Client: The target is a bacterial BrnT family toxin: MEFRWIEWNVQHIAQHGVEPEEAEEVVLTGVTMKGREDTLIATGPTSEGRFLFVVYKKDGNQVFVITARNMTEKEKRSWRKRYGKKKRRP

The starting nanobody, numbered sequentially along its chain, is: QVQLQESGGGLVQPGGSLRLSCAASGDISRFFGWGWYRQSPGKQRELVATIDSDGDTNHVYSVKGRFTISRENAKNAWYLQMNSLKPEDTGVYYCHAADYSLKESWGQGTQVTVSS

Predicted complex (target, then binder):
């Protein structure tokens, strides 16, 4: 899987304070669902605990991140209920 | 093949306004991101503003509050409204679209000159 970064998408996610590496991590480790117009959405935490909402497209082995932002508190709560482990210790 | 064509450039006094338009033709179904770039004399081309399919926009600091990018879904056209223009905004403005197959489309450029 190869991530493609150009000035457009690097700057577009930088507005939300998201680095390419953070978006990549969530695409690779998060929960994936279908978005609009053949997009994919990955949600979940980075290893540093930051919860992101990442919209991307996939074309063969190539991945192009369109946007990435922090999940809202409501989104994080819903995510933890649906996908999170309910263990107090992992 | 996709072609992008800018319009709306020209000569304007400081404090004036211009609206740039970009019209796209050809197979545009693979676009996911749209933008405007500019190149001032003697400088590298720089990003000015971006917009995505959800309407989320970004504007670089030097133009924030003065420039507004927008997109018209039905015609696949996007715009840059430029207000409160300054001499440092002078340059060639290019419209840009990003294709998820990693191809970028660029317009030919339109000159914007802000001078007394």
């Amino acid at each position: 899987m190869e991530f493609r970064w150009i000035e457009w998408n690097v700057q577009h996610i930088a507005q939300h304070g998201v680095e390419p590496e953070e978006a990549e991590e969530v695409v690779l480790t998060g929960v994936t669902m279908k978005g609009r117009e053949d997009t994919l959405i990955a949600t979940g935490p980075t290893s540093e605990g930051r919860f992101l909402f990442v919209v991307y497209k996939k074309d063969g082995n190539q991945v192009f991140v369109i946007t990435a932002r922090n999940m809202t508190e409501k989104e994080k709560r819903s995510w933890r209920k649906r996908y999170g482990k309910k263990k107090r210790r992992p | 093949q996709v072609q992008l064509q800018e319009s709306g450039g020209g000569l304007v006094q400081p404090g004036g306004s211009l609206r740039l338009s970009c019209a796209a033709s050809g197979d545009i179904s693979r676009f996911f991101g749209w933008g405007w770039y500019r190149q001032s004399p003697g400088k590298q081309r720089e990003l000015v503003a971006t917009i995505d399919s959800d309407g989320d926009t970004n504007h670089v600091y030097s133009v924030k509050g003065r420039f507004t990018i927008s997109r018209e879904n039905a015609k696949n056209a996007w715009y840059l409204q430029m207000n409160s223009l300054k001499p440092e905004d002078t340059g060639v403005y290019y419209c840009h679209a990003a294709d998820y197959s990693l191809k970028e489309s660029w317009g030919q450029g339109t000159q914007v000159t802000v001078s007394s």

Consultant: All structures and binding outcomes here are computational predictions, and none has been measured.

Client: What does Y100R in CDR3 do?

Consultant: Predicted binding stays about level. Binder Tyr100 rests against target Lys57, whereas arginine forms a salt bridge with target Glu37. One contact seems to offset the other, and the starting design remains the current lead.

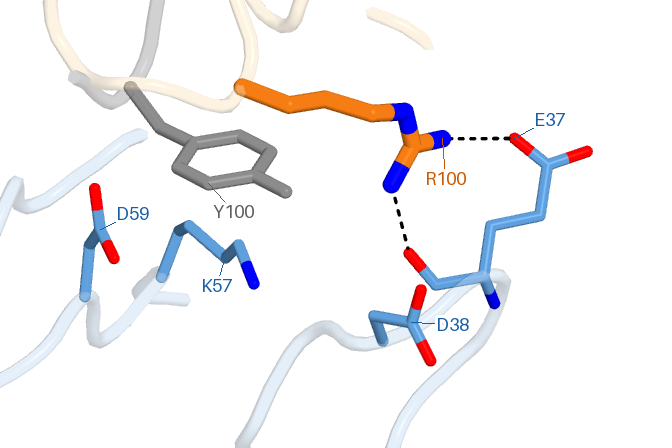
Y100R with the old side chain in gray, the new one in orange, and target Glu37, Asp38, Lys57 and Asp59 in blue. In every panel, a dashed line is a polar contact in that particular model; the description keeps to bonds found in a majority of the models.

Client: How about I51P in CDR2?

Consultant: Computed binding goes down sharply. Binder Ile51 only grazes target Trp8 and His12, and the variant has no reliable docked structure. Proline restricts the backbone and lacks an amide hydrogen, so it may distort the strand bearing binder Thr50 and Asp52, which both hydrogen-bond to target His12.

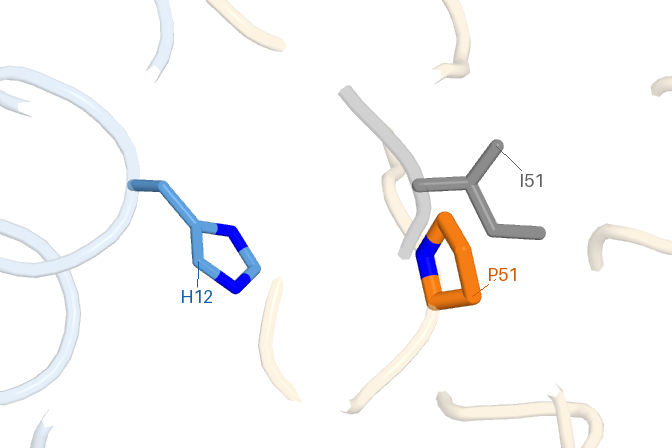
I51P near target His12.

Client: And F32L in CDR1?

Consultant: Predicted binding is stronger, making this variant the current lead. Binder Phe32 lies against target Phe64 and Ile66. Leucine keeps both contacts and adds target Lys57, so a smaller, more flexible hydrophobic side chain may fit this patch better.

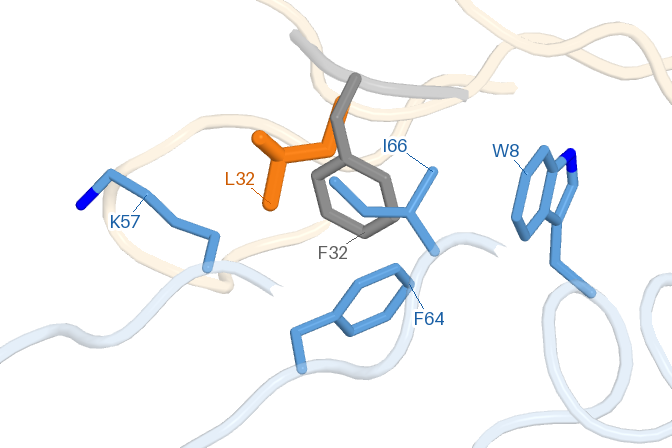
F32L with target Trp8, Lys57, Phe64 and Ile66.

Client: What happens next door with G33V?

Consultant: It is predicted to impair binding severely. Binder Gly33 scarcely meets target Trp8, while valine presses against it and the nanobody shifts. Other contacts form, but binder Trp34 loses its backbone hydrogen bond to Trp8, and binder Leu32 and Leu47 leave target Lys57 and Gln11, respectively. There is probably too little room for valine.

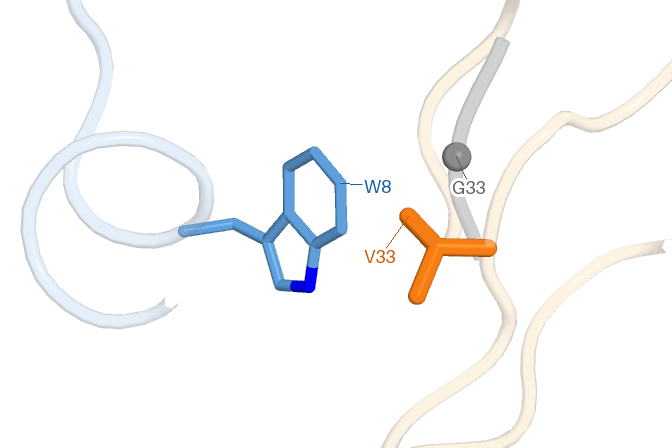
G33V beside target Trp8.

Client: How does D52Y in CDR2 fare?

Consultant: Predicted binding is far weaker. Binder Asp52 sits against target Trp8 and His12 and hydrogen-bonds to the histidine. The tyrosine variant cannot be placed with confidence, so its contacts are unknown, but a bulky ring could plausibly crowd this site.

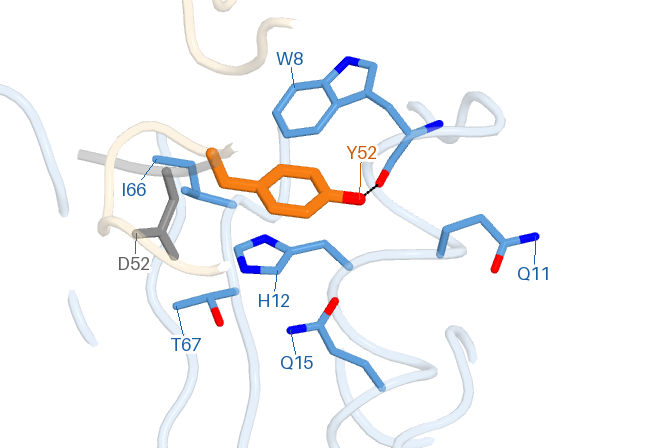
D52Y among target Trp8, Gln11, His12, Gln15, Ile66 and Thr67.

Client: What about D52R?

Consultant: Computed binding goes down steeply here too, again without a dependable model of the complex. Arginine and tyrosine differ chemically, but both are large and both remove the carboxylate. That suggests target His12 favors a short hydrogen-bond acceptor here.

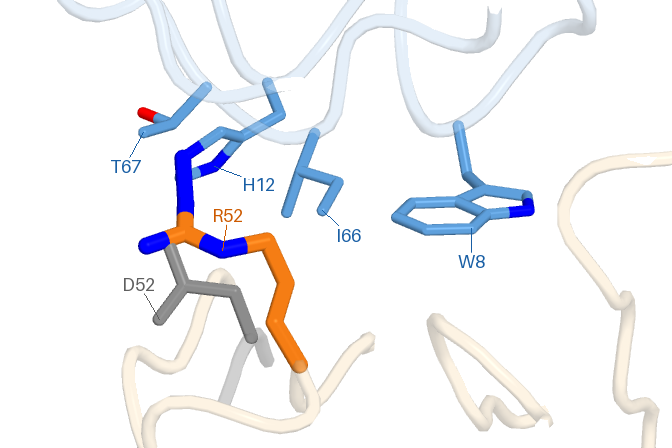
D52R with target Trp8, His12, Ile66 and Thr67.

Client: What does D56H do, further along CDR2?

Consultant: The mutation is predicted to impair binding. Binder Asp56 hydrogen-bonds to Gln15 and His16 on a target helix. Histidine makes neither bond and only brushes target His12, so polarity alone seems insufficient.

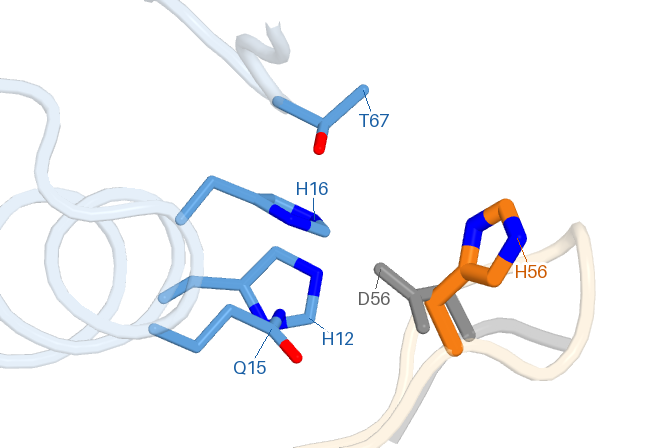
D56H near target His12, Gln15, His16 and Thr67.

Client: What does Y100R do with F32L in place?

Consultant: This time computed binding goes up, and the current lead now carries F32L/Y100R. The binder trades tyrosine's packing against target Lys57 for salt bridges to both Glu37 and Asp38, although binder Asp52 loses contact with target Trp8. A positive charge suits this acidic target loop. The second salt bridge may explain the difference from the earlier variant, though how binder Leu32 would enable it is unclear.

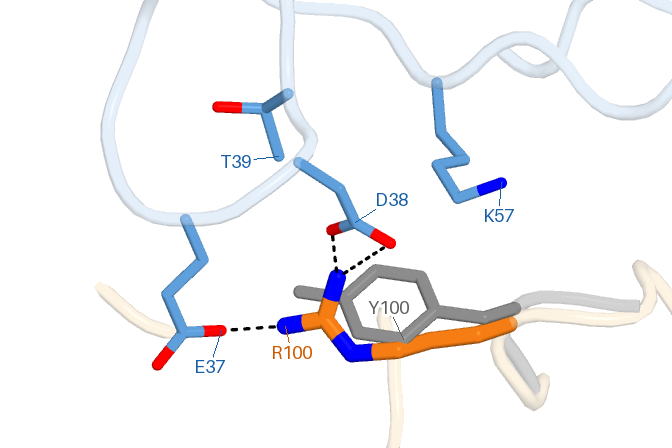
Y100R with target Glu37, Asp38, Thr39 and Lys57.

Client: And D54K in CDR2?

Consultant: Predicted binding is much weaker. Binder Asp54 forms a salt bridge with target Arg36, while lysine finds no consistent partner. Reversing the charge removes that attraction and probably adds repulsion.

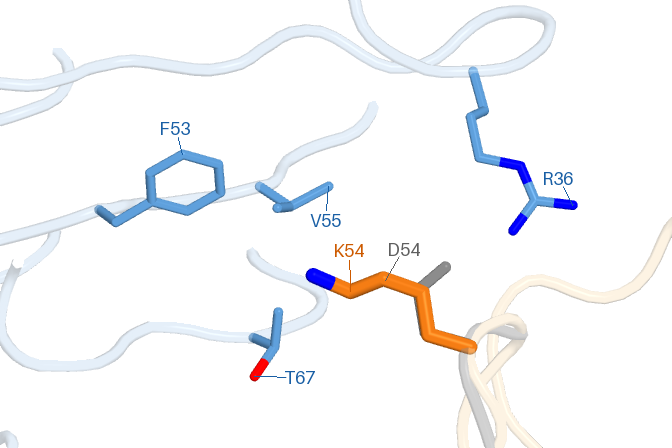
D54K with target Arg36, Phe53, Val55 and Thr67.

Client: How does H96V in CDR3 turn out?

Consultant: Computed binding goes down a long way. Binder His96 lies against target Trp8, which valine hardly reaches. Binder Ala98 and Glu104 pick up contacts with Trp8, but Glu104 loses its salt bridge to target Arg4, and binder Leu47 loses its packing and backbone hydrogen bond with target Glu7. The histidine ring may help hold the surrounding interface in position.

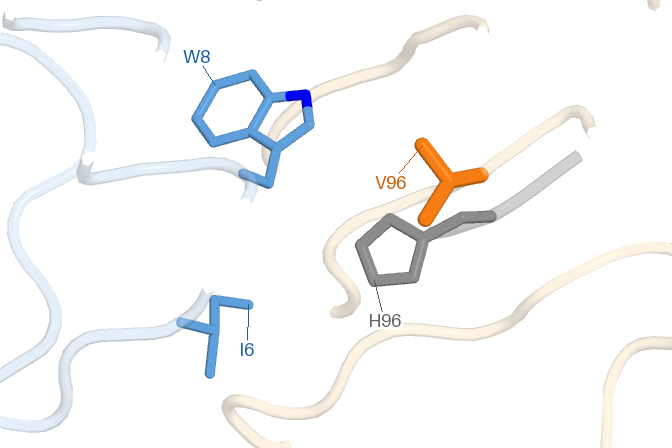
H96V beside target Ile6 and Trp8.

Client: What is the effect of D56L?

Consultant: It is predicted to impair binding greatly. Leucine cannot make aspartate's hydrogen bonds to target Gln15 and His16, and merely skims target His12 and Thr67. Binder Asp52 regains contact with target Trp8, evidently without compensating. As with D56H, the missing bonds are the likely cause.

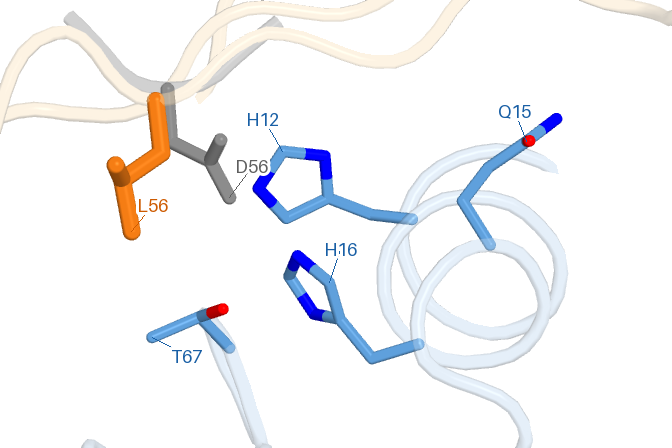
D56L near target His12, Gln15, His16 and Thr67.

Client: And its neighbor, with T57H?

Consultant: Predicted binding is weaker. Binder Thr57 has only marginal contact with target Gln15, and histidine is similarly peripheral to target His12 and Gln15. These contacts do not explain the decline.

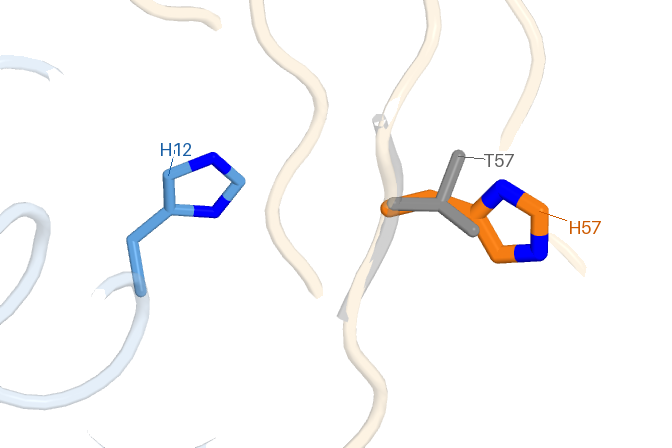
T57H near target His12.

Client: What comes of N58F in CDR2?

Consultant: It is predicted to improve binding and joins the current lead. Binder Asn58 hydrogen-bonds to the backbone of target Gln11 and touches target Gln15. Phenylalanine gives up the bond but lies against both glutamines, while binder Leu102 gains contact with target Lys57. Glutamine's methylene groups and flat amide can support a ring, so broader packing may outweigh the lost bond.

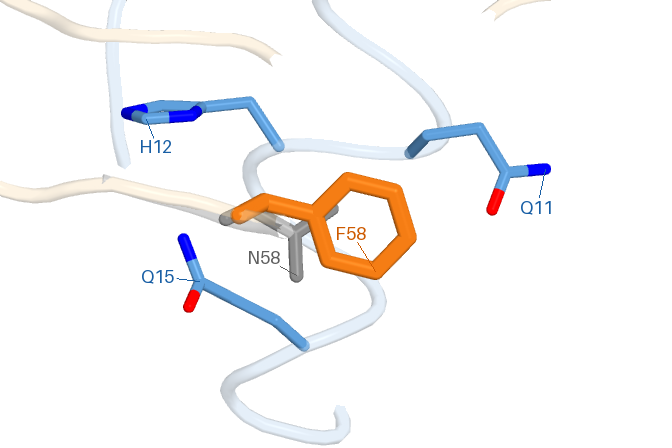
N58F with target Gln11, His12 and Gln15.

Client: How about A98V in CDR3?

Consultant: Computed binding goes up, so this mutation is also carried forward. Alanine and valine both contact target Phe64, and with valine present, binder Leu32 no longer does. The extra methyl groups may cover the target ring more fully, though no new partner appears.

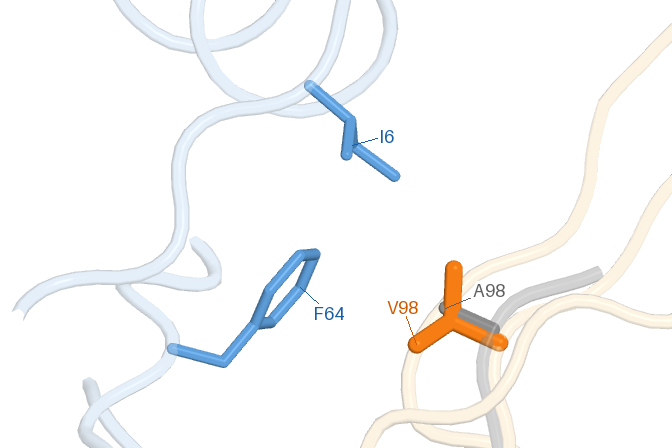
A98V beside target Ile6 and Phe64.

Client: What does H96Y do?

Consultant: Predicted binding is weaker than for the current lead. Tyrosine meets target Trp8 as histidine does, but binder Leu47 loses its backbone hydrogen bond to target Glu7, and binder Leu102 swaps packing against target Lys57 for Arg4. H96V loses that same bond, suggesting that both larger and smaller side chains disturb the fit.

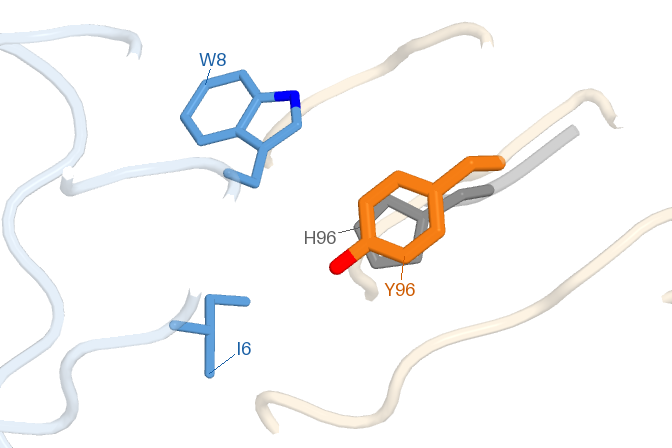
H96Y beside target Ile6 and Trp8.

Client: And T57D?

Consultant: Computed binding is essentially unchanged, so the current lead keeps threonine. In that design, binder Thr57 makes a backbone hydrogen bond to target Gln15, which aspartate only grazes. The bond may contribute little, or its loss may be offset in a way the contacts don't reveal.

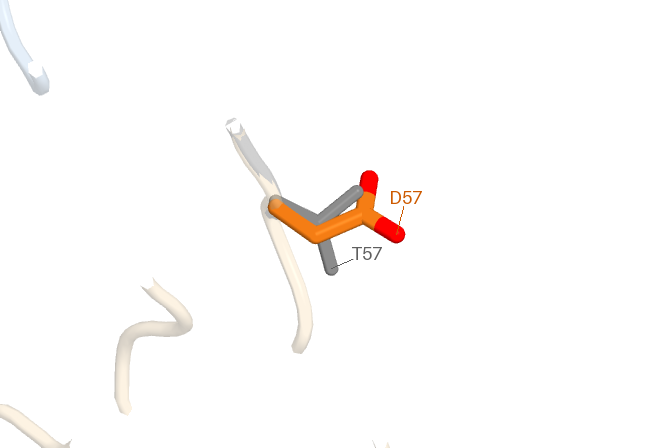
T57D, with no target residue close enough to be drawn.

Client: What happens with G33S in CDR1?

Consultant: Predicted binding is far weaker. Unlike glycine, serine packs against and hydrogen-bonds to target Trp8, and binder Val98 also gains contact with it. Yet binder Trp34 loses its backbone hydrogen bond to Trp8, as with G33V, and binder Leu32 and Leu47 lose their packing against target Lys57 and Glu7, respectively. Even a small side chain appears to displace more than it adds.

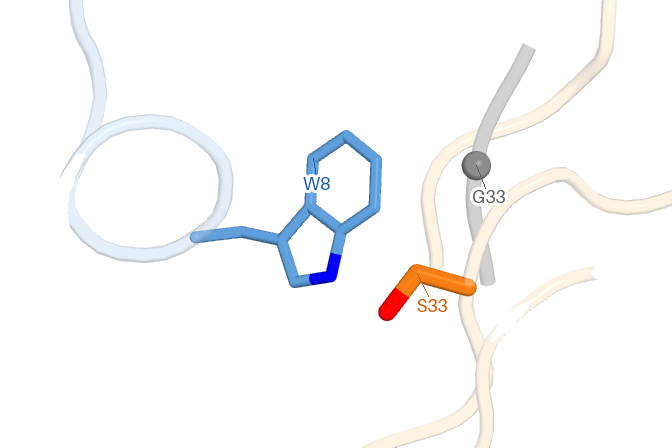
G33S beside target Trp8.

Client: Which design comes out best overall?

Consultant: The F32L/N58F/A98V/Y100R variant, which has a confidently modelled interface and far stronger predicted binding than the start. Its sequence is: QVQLQESGGGLVQPGGSLRLSCAASGDISRFLGWGWYRQSPGKQRELVATIDSDGDTFHVYSVKGRFTISRENAKNAWYLQMNSLKPEDTGVYYCHAVDRSLKESWGQGTQVTVSS

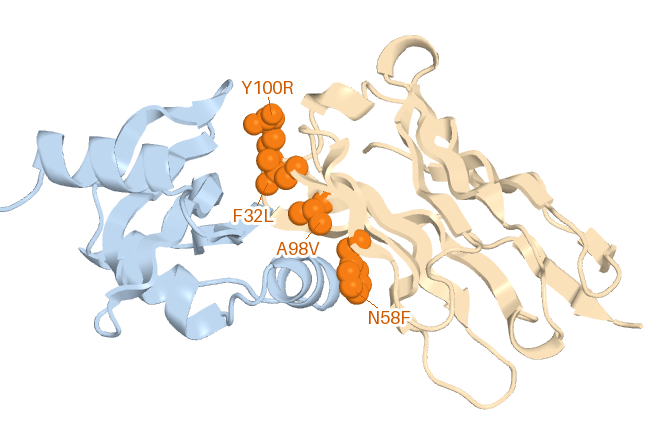
The whole final complex, with the target in pale blue, the binder in pale orange and the side chains changed by F32L/N58F/A98V/Y100R as orange spheres.

Client: What does this target want from a binder?

Consultant: The predictions favor an undisturbed fit around target Trp8, with glycine at binder position 33, histidine at 96 and the backbone hydrogen bond from binder Trp34. In CDR2, they favor short acidic side chains: Asp52 for target His12, Asp54 for target Arg36, and Asp56 for target Gln15 and His16. Binder Tyr37, Leu47, Thr50, Leu102 and Glu104 also form part of the modelled interface, though no variant tests them.

Around that core, they favor aliphatic Leu32 and Val98 on the binder for the target's Phe64 and Ile66 patch, an aromatic ring at 58 against target Gln11 and Gln15, and, with Leu32 present, arginine at 100 for target Glu37 and Asp38. They disfavor adding a side chain at binder position 33, proline at 51, bulky replacements at 52, charge reversal at 54, losing the hydrogen bonds at 56, histidine at 57, and valine or tyrosine at 96.